Designing a minibinder against ribosomal protein bS6

The target is small ribosomal subunit protein bS6 from the PVC group of bacteria.

Target sequence: MEEGALNKYEAMIILADAVKDTAMEDAIGHVRAEIKKLGGEVDSTTRLGKRAFARPLNKKDAGNYVLIVFSIEGGQLKPLQARLKLSEEVFRTQIVRARPRPASPAKVAEDVLNDNA

Starting binder sequence: SLEERWERKLFRIYRVEIMAAEAVRRGEAGAREDIIRAIESIRKILEMARKKGLEEFARAIEEIIREMEKLL

The predicted pose of the binder on its target:
Amino acid sequence: MEEGALNKYEAMIILADAVKDTAMEDAIGHVRAEIKKLGGEVDSTTRLGKRAFARPLNKKDAGNYVLIVFSIEGGQLKPLQARLKLSEEVFRTQIVRARPRPASPAKVAEDVLNDNA
Amino acid sequence: SLEERWERKLFRIYRVEIMAAEAVRRGEAGAREDIIRAIESIRKILEMARKKGLEEFARAIEEIIREMEKLL
């Protein structure tokens, strides 16, 4: 019986604008804990800071953006997203598969420019 | 939908900004030149948003470009 493989993912998480610094740490900690509960491992957490939404969310113009890079079994992504949706402080999550080797900023931007999907 | 496609594009552009900031923080060789090229591509994406009348996406992308320029 083979053990499930961990795949590497990147999650962009948008947190409520009104979250204070201490509440921000708690919210990030909650997300990290949910990943660990599902057998995942968090590789890094990067705060982008407050940014305007492209479209208002619940009549809010901005939120706090955090990128979390982590590894987890692919089958756990849906359970993870379901758990995060229950969190009041998490406005949105978007998760994508991380590349096996880090792509450069220029390469990713070029791919977005030429995006066929 | 068009809006969903542009939301996914915008997510990837935010990722580019984070990657750029990390490359500078780590002192990666060639980071500045790579960021310059990334900004060139993102400016073309900005023009596409403007041509399509996607003003809210264009404003978000402009902000990303400004943040990336601070890295230079």

All structures and changes in binding described here come from computation, not measurement.

With F57M/E63A in place, the binder is predicted to engage the target about as well as the starting design does. In the binder's third helix, F57 rests against target A54, while E63 only grazes target K50, R51 and A52. Neither new side chain keeps a steady contact, so the old ones seem to contribute little at this stage. The starting sequence remains the working design.

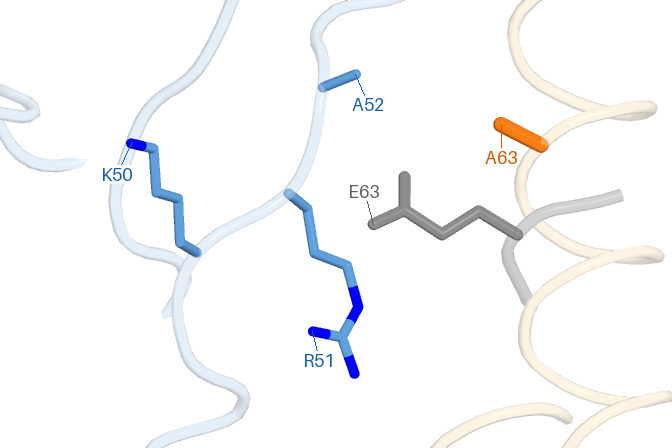
Binder replacement E63A near target K50, R51 and A52, with the old side chain gray, the new one orange and target residues blue, as in all the close-ups. Each close-up shows one of several predicted models, with close polar atoms joined by dashes; the text goes by what most predictions agree on, which may be fewer bonds.

The model suggests that R12K/E17Y, in the first helix, lowers affinity for the target. Binder K12 still touches target V112, but lacks the salt bridge that arginine makes with target D115. Binder Y17 lies against target R51, giving up glutamate's salt bridge to that residue and its contact with target L48. Either lost charge pair could account for the decline, and both replacements are discarded.

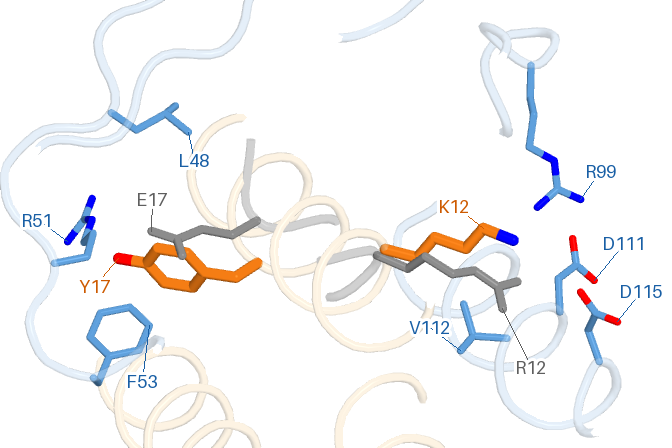
Binder replacements R12K/E17Y with target L48, R51, V112 and D115.

In the D34T/A38F variant, the predicted association is weaker than in the working design. In the second helix, binder D34 skims target S104 and A106, and binder A38 sits against target P105. The variant cannot be placed on the target with confidence, so its contacts are unknown. Phenylalanine may be too bulky for the space beside the proline, although its effect cannot be separated from that of D34T. Neither is kept.

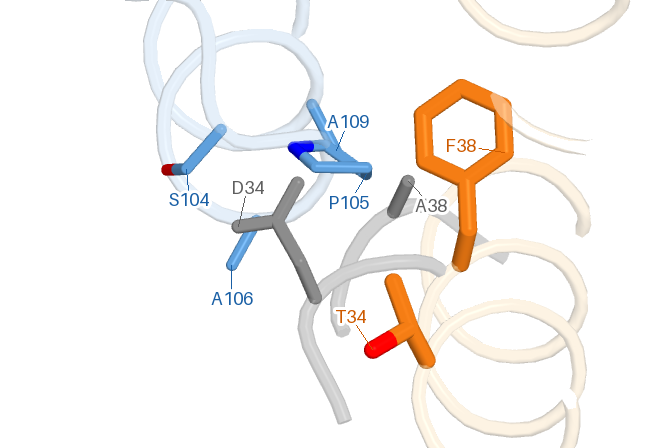
Binder replacements D34T/A38F with target S104, P105, A106 and A109.

With R15N/D34E in place, computed binding is weaker than for the working design. The longer binder E34 reaches far enough to hydrogen bond with target S104 and the backbone of A106. In the first helix, however, binder position 15 trades its salt bridge with target E10 for a hydrogen bond. New hydrogen bonds need not bring a net gain, since polar groups must shed water to form them. The pair is set aside.

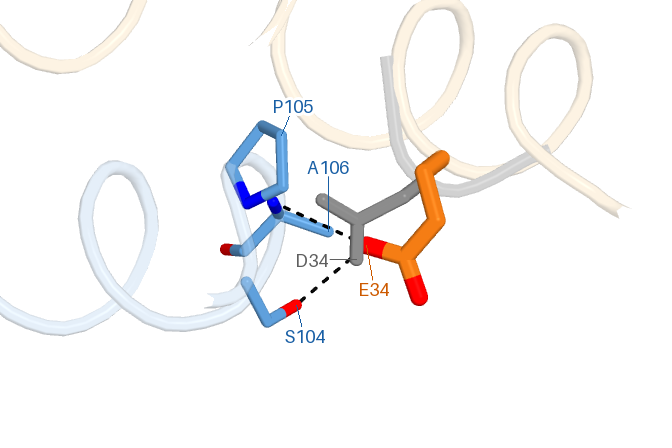
Binder replacement D34E beside target S104, P105 and A106.

E7R/E17Q is likely a setback. Binder E7, in the first helix, forms a salt bridge with target R92, whereas R7 brings a like charge close to it, though it gains a backbone hydrogen bond to target Q94. Binder Q17 hydrogen bonds to target R51 but cannot balance its charge. Removing acidic partners from these target arginines plausibly explains the result, and the working design is unchanged.

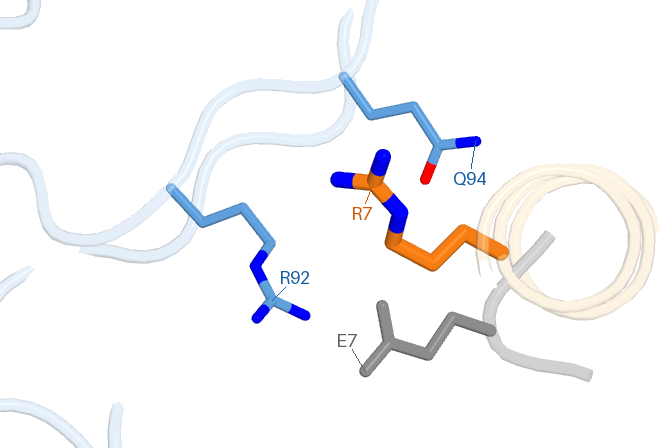
Binder replacement E7R near target R92 and Q94.

With E7S/E22S/I45Y/E56V in place, the target is predicted to be engaged far less well than by the working design. The replacements span all three helices. Before them, binder E7 pairs with target R92, E22 hydrogen bonds to target T46, I45 fits against target V112 and L113, and E56 touches target A54. Afterward no reliable arrangement of the complex emerges, so no single replacement can be blamed. All are dropped.

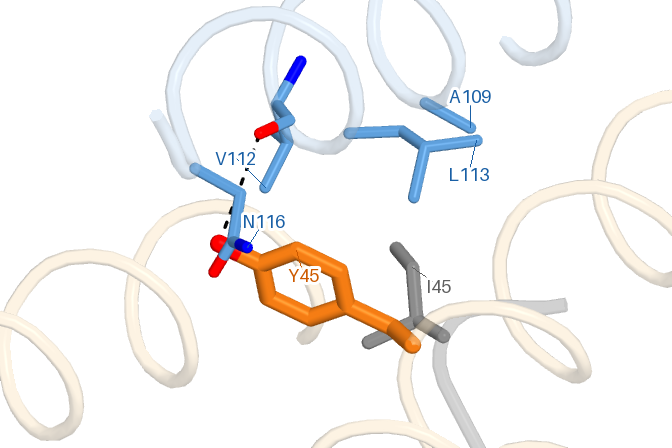
Binder replacement I45Y with target A109, V112, L113 and N116.

The model suggests that E7D/V16A raises affinity for the target. Binder D7 keeps the salt bridge to target R92, adds one to R55 and makes a backbone hydrogen bond to Q94. Further along the first helix, A16 retains valine's contact with target V108 but not those with P105 and A109. Binder F11 now also reaches target E10, A11 and L67. The shorter side chains may let the helix settle more closely, though their contributions are not separated. This becomes the working design.

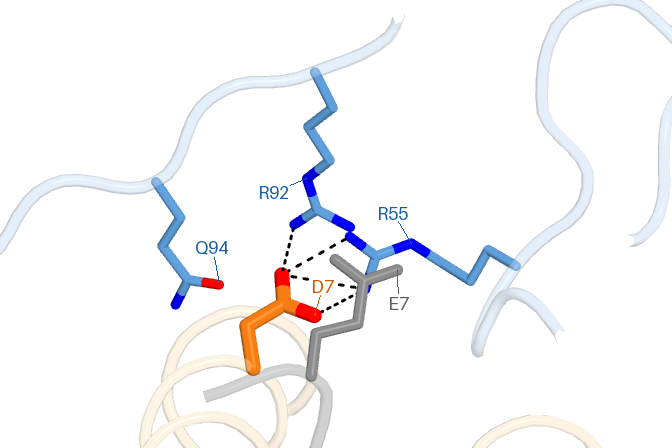
Binder replacement E7D with target R55, R92 and Q94.

In the F11L/E67Q variant, the modelled interaction is weaker than in the working design. Binder F11 spreads across the target's strands, touching E10, A11, M12, L67, Q94 and V96. Leucine keeps M12 and Q94 but otherwise shifts toward target I14, Y65 and R92. In the third helix, binder Q67 only brushes target R51, against which glutamate rests. A broad, flat ring may suit this sheet better than a branched chain. The variant is not retained.

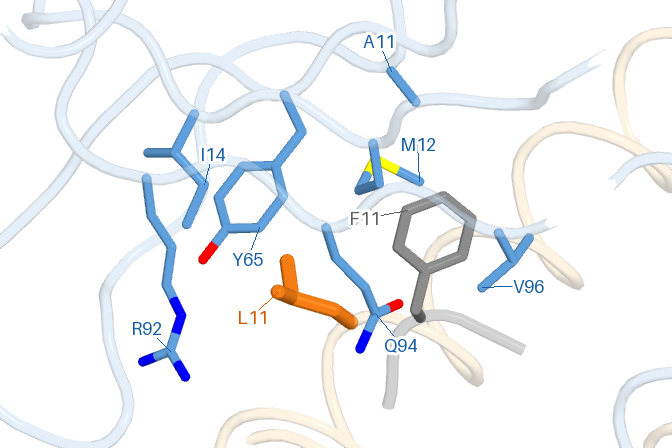
Binder replacement F11L with target M12, I14, Y65, R92, Q94 and V96.

With K52L/E67D in place, predicted binding is far weaker than for the working design. Binder K52, in the second helix, has only a glancing contact with target A117, and leucine has no steady one. Binder D67 gains a salt bridge to target R51, but binder E63 loses its contacts with target R51 and A52, and binder D7 its backbone hydrogen bond to target Q94. These changes do not readily explain so large a decline. Both replacements are abandoned.

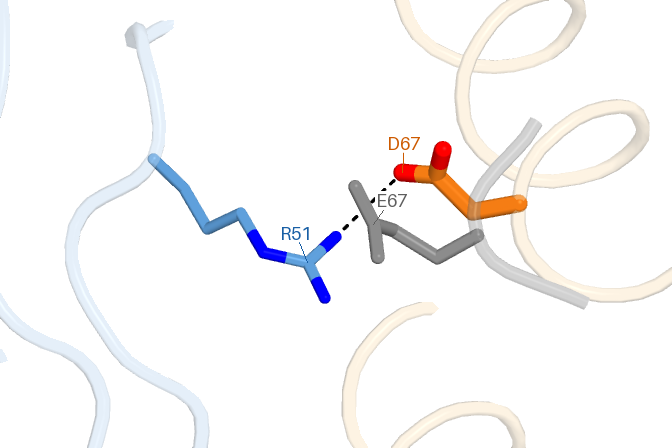
Binder replacement E67D beside target R51.

F11L/A60Y is likely a large setback. Binder L11 here touches only target M12 and V96, again falling short of the ring's coverage. In the third helix, binder A60 lies against target A54, whereas the much larger tyrosine meets F53 instead. Binder D7 also loses its links to target R55 and Q94. Added bulk at the target's loop may compound the smaller footprint on its sheet, and the working design stands.

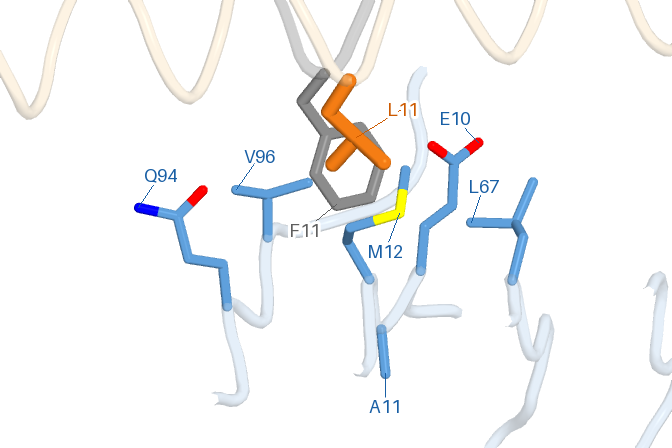
Binder replacement F11L with target E10, A11, M12, L67, Q94 and V96.

With A20Y/E56L in place, the target is expected to be engaged much less well than by the working design. Binder Y20 touches target P105, as alanine does, but neighboring binder M19 loses target S104 and P105. Binder L56 extends its contact from target A54 to R55 and P56, while binder D7 loses its hydrogen bond to target Q94. The tyrosine may crowd the target near P105, or losing the acid beside a basic loop may be costly. Neither replacement is carried forward.

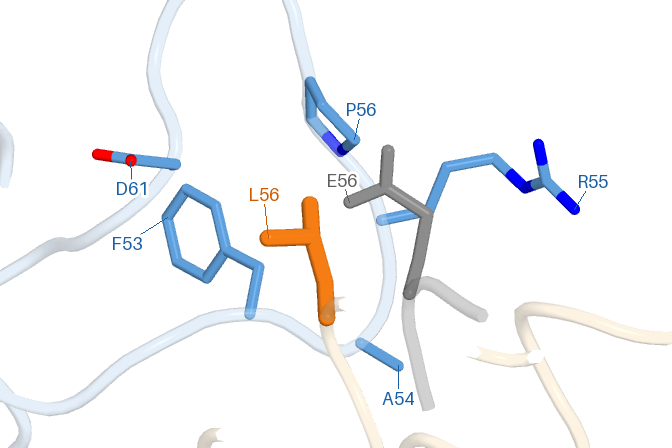
Binder replacement E56L with target F53, A54, R55 and P56.

The model suggests that W6I/I13L, in the first helix, leaves affinity higher than before. Binder W6 has no steady target contact, and isoleucine lightly touches target A54. Binder L13 sits firmly against target V112, which I13 only grazes in the working design. Binder L10 also gains target A54, although binder F57 loses it. Leucine branches farther from the backbone and favors helices more than isoleucine does, which may help, but the gain belongs to the pair. Both enter the working design.

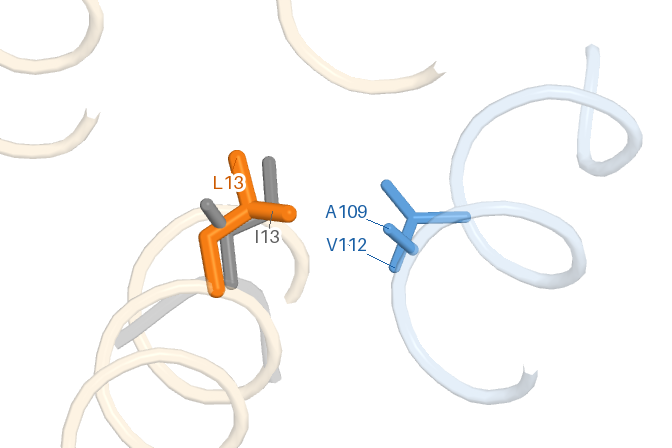
Binder replacement I13L with target A109 and V112.

In the D7Y/F11K/D34M/E56I variant, the computed association is far weaker than in the working design. The replacements remove the acid that bridges target R55 and R92 and put a charge where binder F11 covers target M12, L67 and V96. They also alter binder D34, near target S104, and binder E56, against target A54. No trustworthy model of the complex results. The first two changes are the likeliest causes on chemical grounds, and the whole set is rejected.

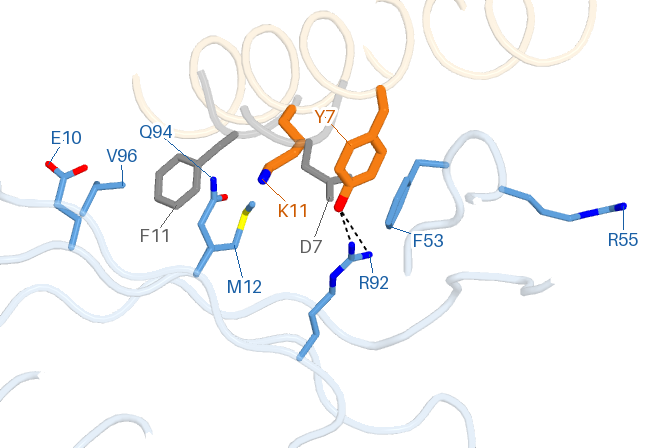
Binder replacements D7Y/F11K with target M12, R55, R92, Q94 and V96.

With Y14I/A21K in place, modelled binding is weaker than for the working design. In the first helix, binder I14 preserves tyrosine's contacts with target M12 and Y65 but does not reach L48. Binder A21 has no steady partner, and lysine there brings a positive charge close to target R51. Repulsion is a plausible cause, although the smaller residue 14 could also matter. The working design stays as it is.

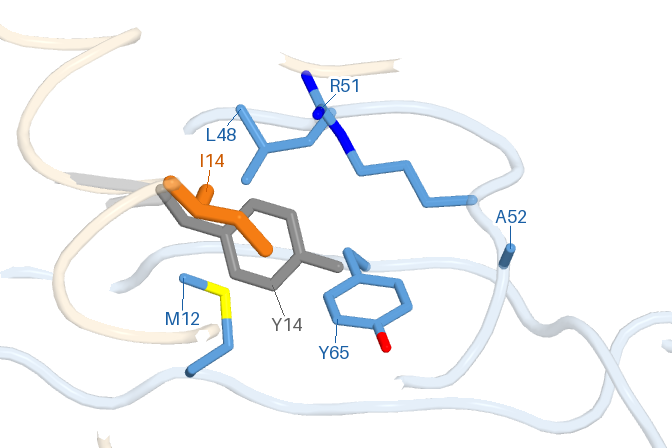
Binder replacement Y14I with target M12, L48, R51 and Y65.

R5Q/E17D is likely a major setback. Near the start of the first helix, binder R5 touches target A117, and glutamine loses that contact. Binder D17 keeps the salt bridge to target R51, so charge pairing there is not sufficient. Elsewhere, binder F11 loses target A11 and binder E63 its hydrogen bond to the backbone of target A52. The shorter acid may shift the helix or destabilize it, but the contacts leave the size of the loss unexplained. The pair is discarded.

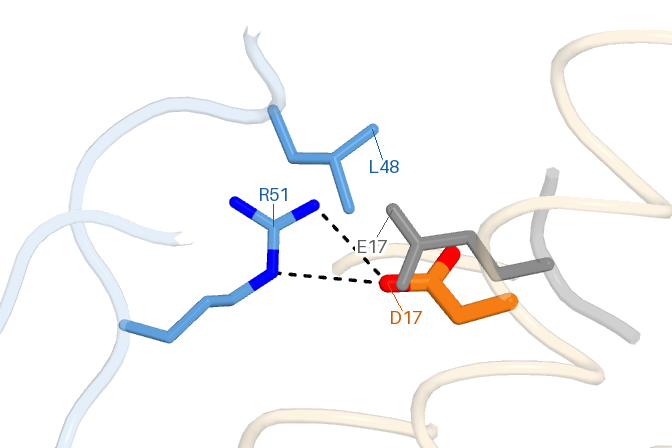
Binder replacement E17D near target L48 and R51.

With E4D/L10N/Y14I/R15M in place, the target is predicted to be engaged better than by the working design. All lie in the first helix. Binder position 4 has no steady target contact in either form, and N10 touches target A54 as leucine does. Binder I14 again keeps target M12 and Y65 while losing L48, so Y14I is tolerable in this company. Binder M15 gives up the salt bridge to target E10 and lies against target L67. Nonpolar packing may compensate here in a way that asparagine at position 15 cannot, though no replacement is tested alone. All four are adopted.

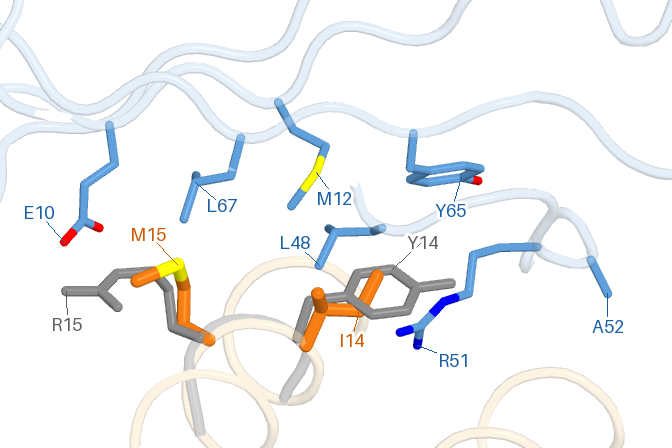
Binder replacements Y14I/R15M with target E10, M12, L48, Y65 and L67.

This design is the best overall. It carries E4D/W6I/E7D/L10N/I13L/Y14I/R15M/V16A, has a confidently modelled interface, and is predicted to bind far better than the starting design.

Final binder sequence: SLEDRIDRKNFRLIMAEIMAAEAVRRGEAGAREDIIRAIESIRKILEMARKKGLEEFARAIEEIIREMEKLL

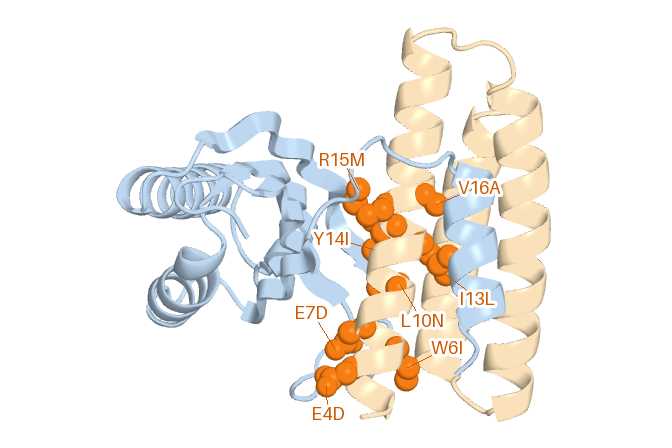
The whole final complex, with the target pale blue, the binder pale orange and side chains that differ from the start shown as orange spheres.

The predictions favor a binder whose first helix carries most of the interface. Against the target's strands, they favor an aromatic ring at binder position 11 and nonpolar side chains at 14, 15 and 18, which together cover target M12, L48, Y65, L67 and V96. The target's arginines call for acids of suitable length: aspartate at binder position 7 for R55 and R92, and glutamate at 17 for R51. Binder R12 supplies the opposite charge for target D115.

Along the target's stretch from P102 to L113, the favored binder has small residues at 16, 20 and 38 and larger nonpolar ones at L13, M19, I42 and I45. Binder E56, F57, A60 and E63 line the target segment from R51 to P56, though replacing F57 and E63 makes little predicted difference in the starting design.

The predictions argue against positive charge at binder positions 7, 11 and 21, aromatic bulk at 20, 38 and 60, and nonpolar substitutes for E56. Because every design combines replacements, these preferences are inferences, and an added hydrogen bond or salt bridge does not by itself promise stronger predicted binding.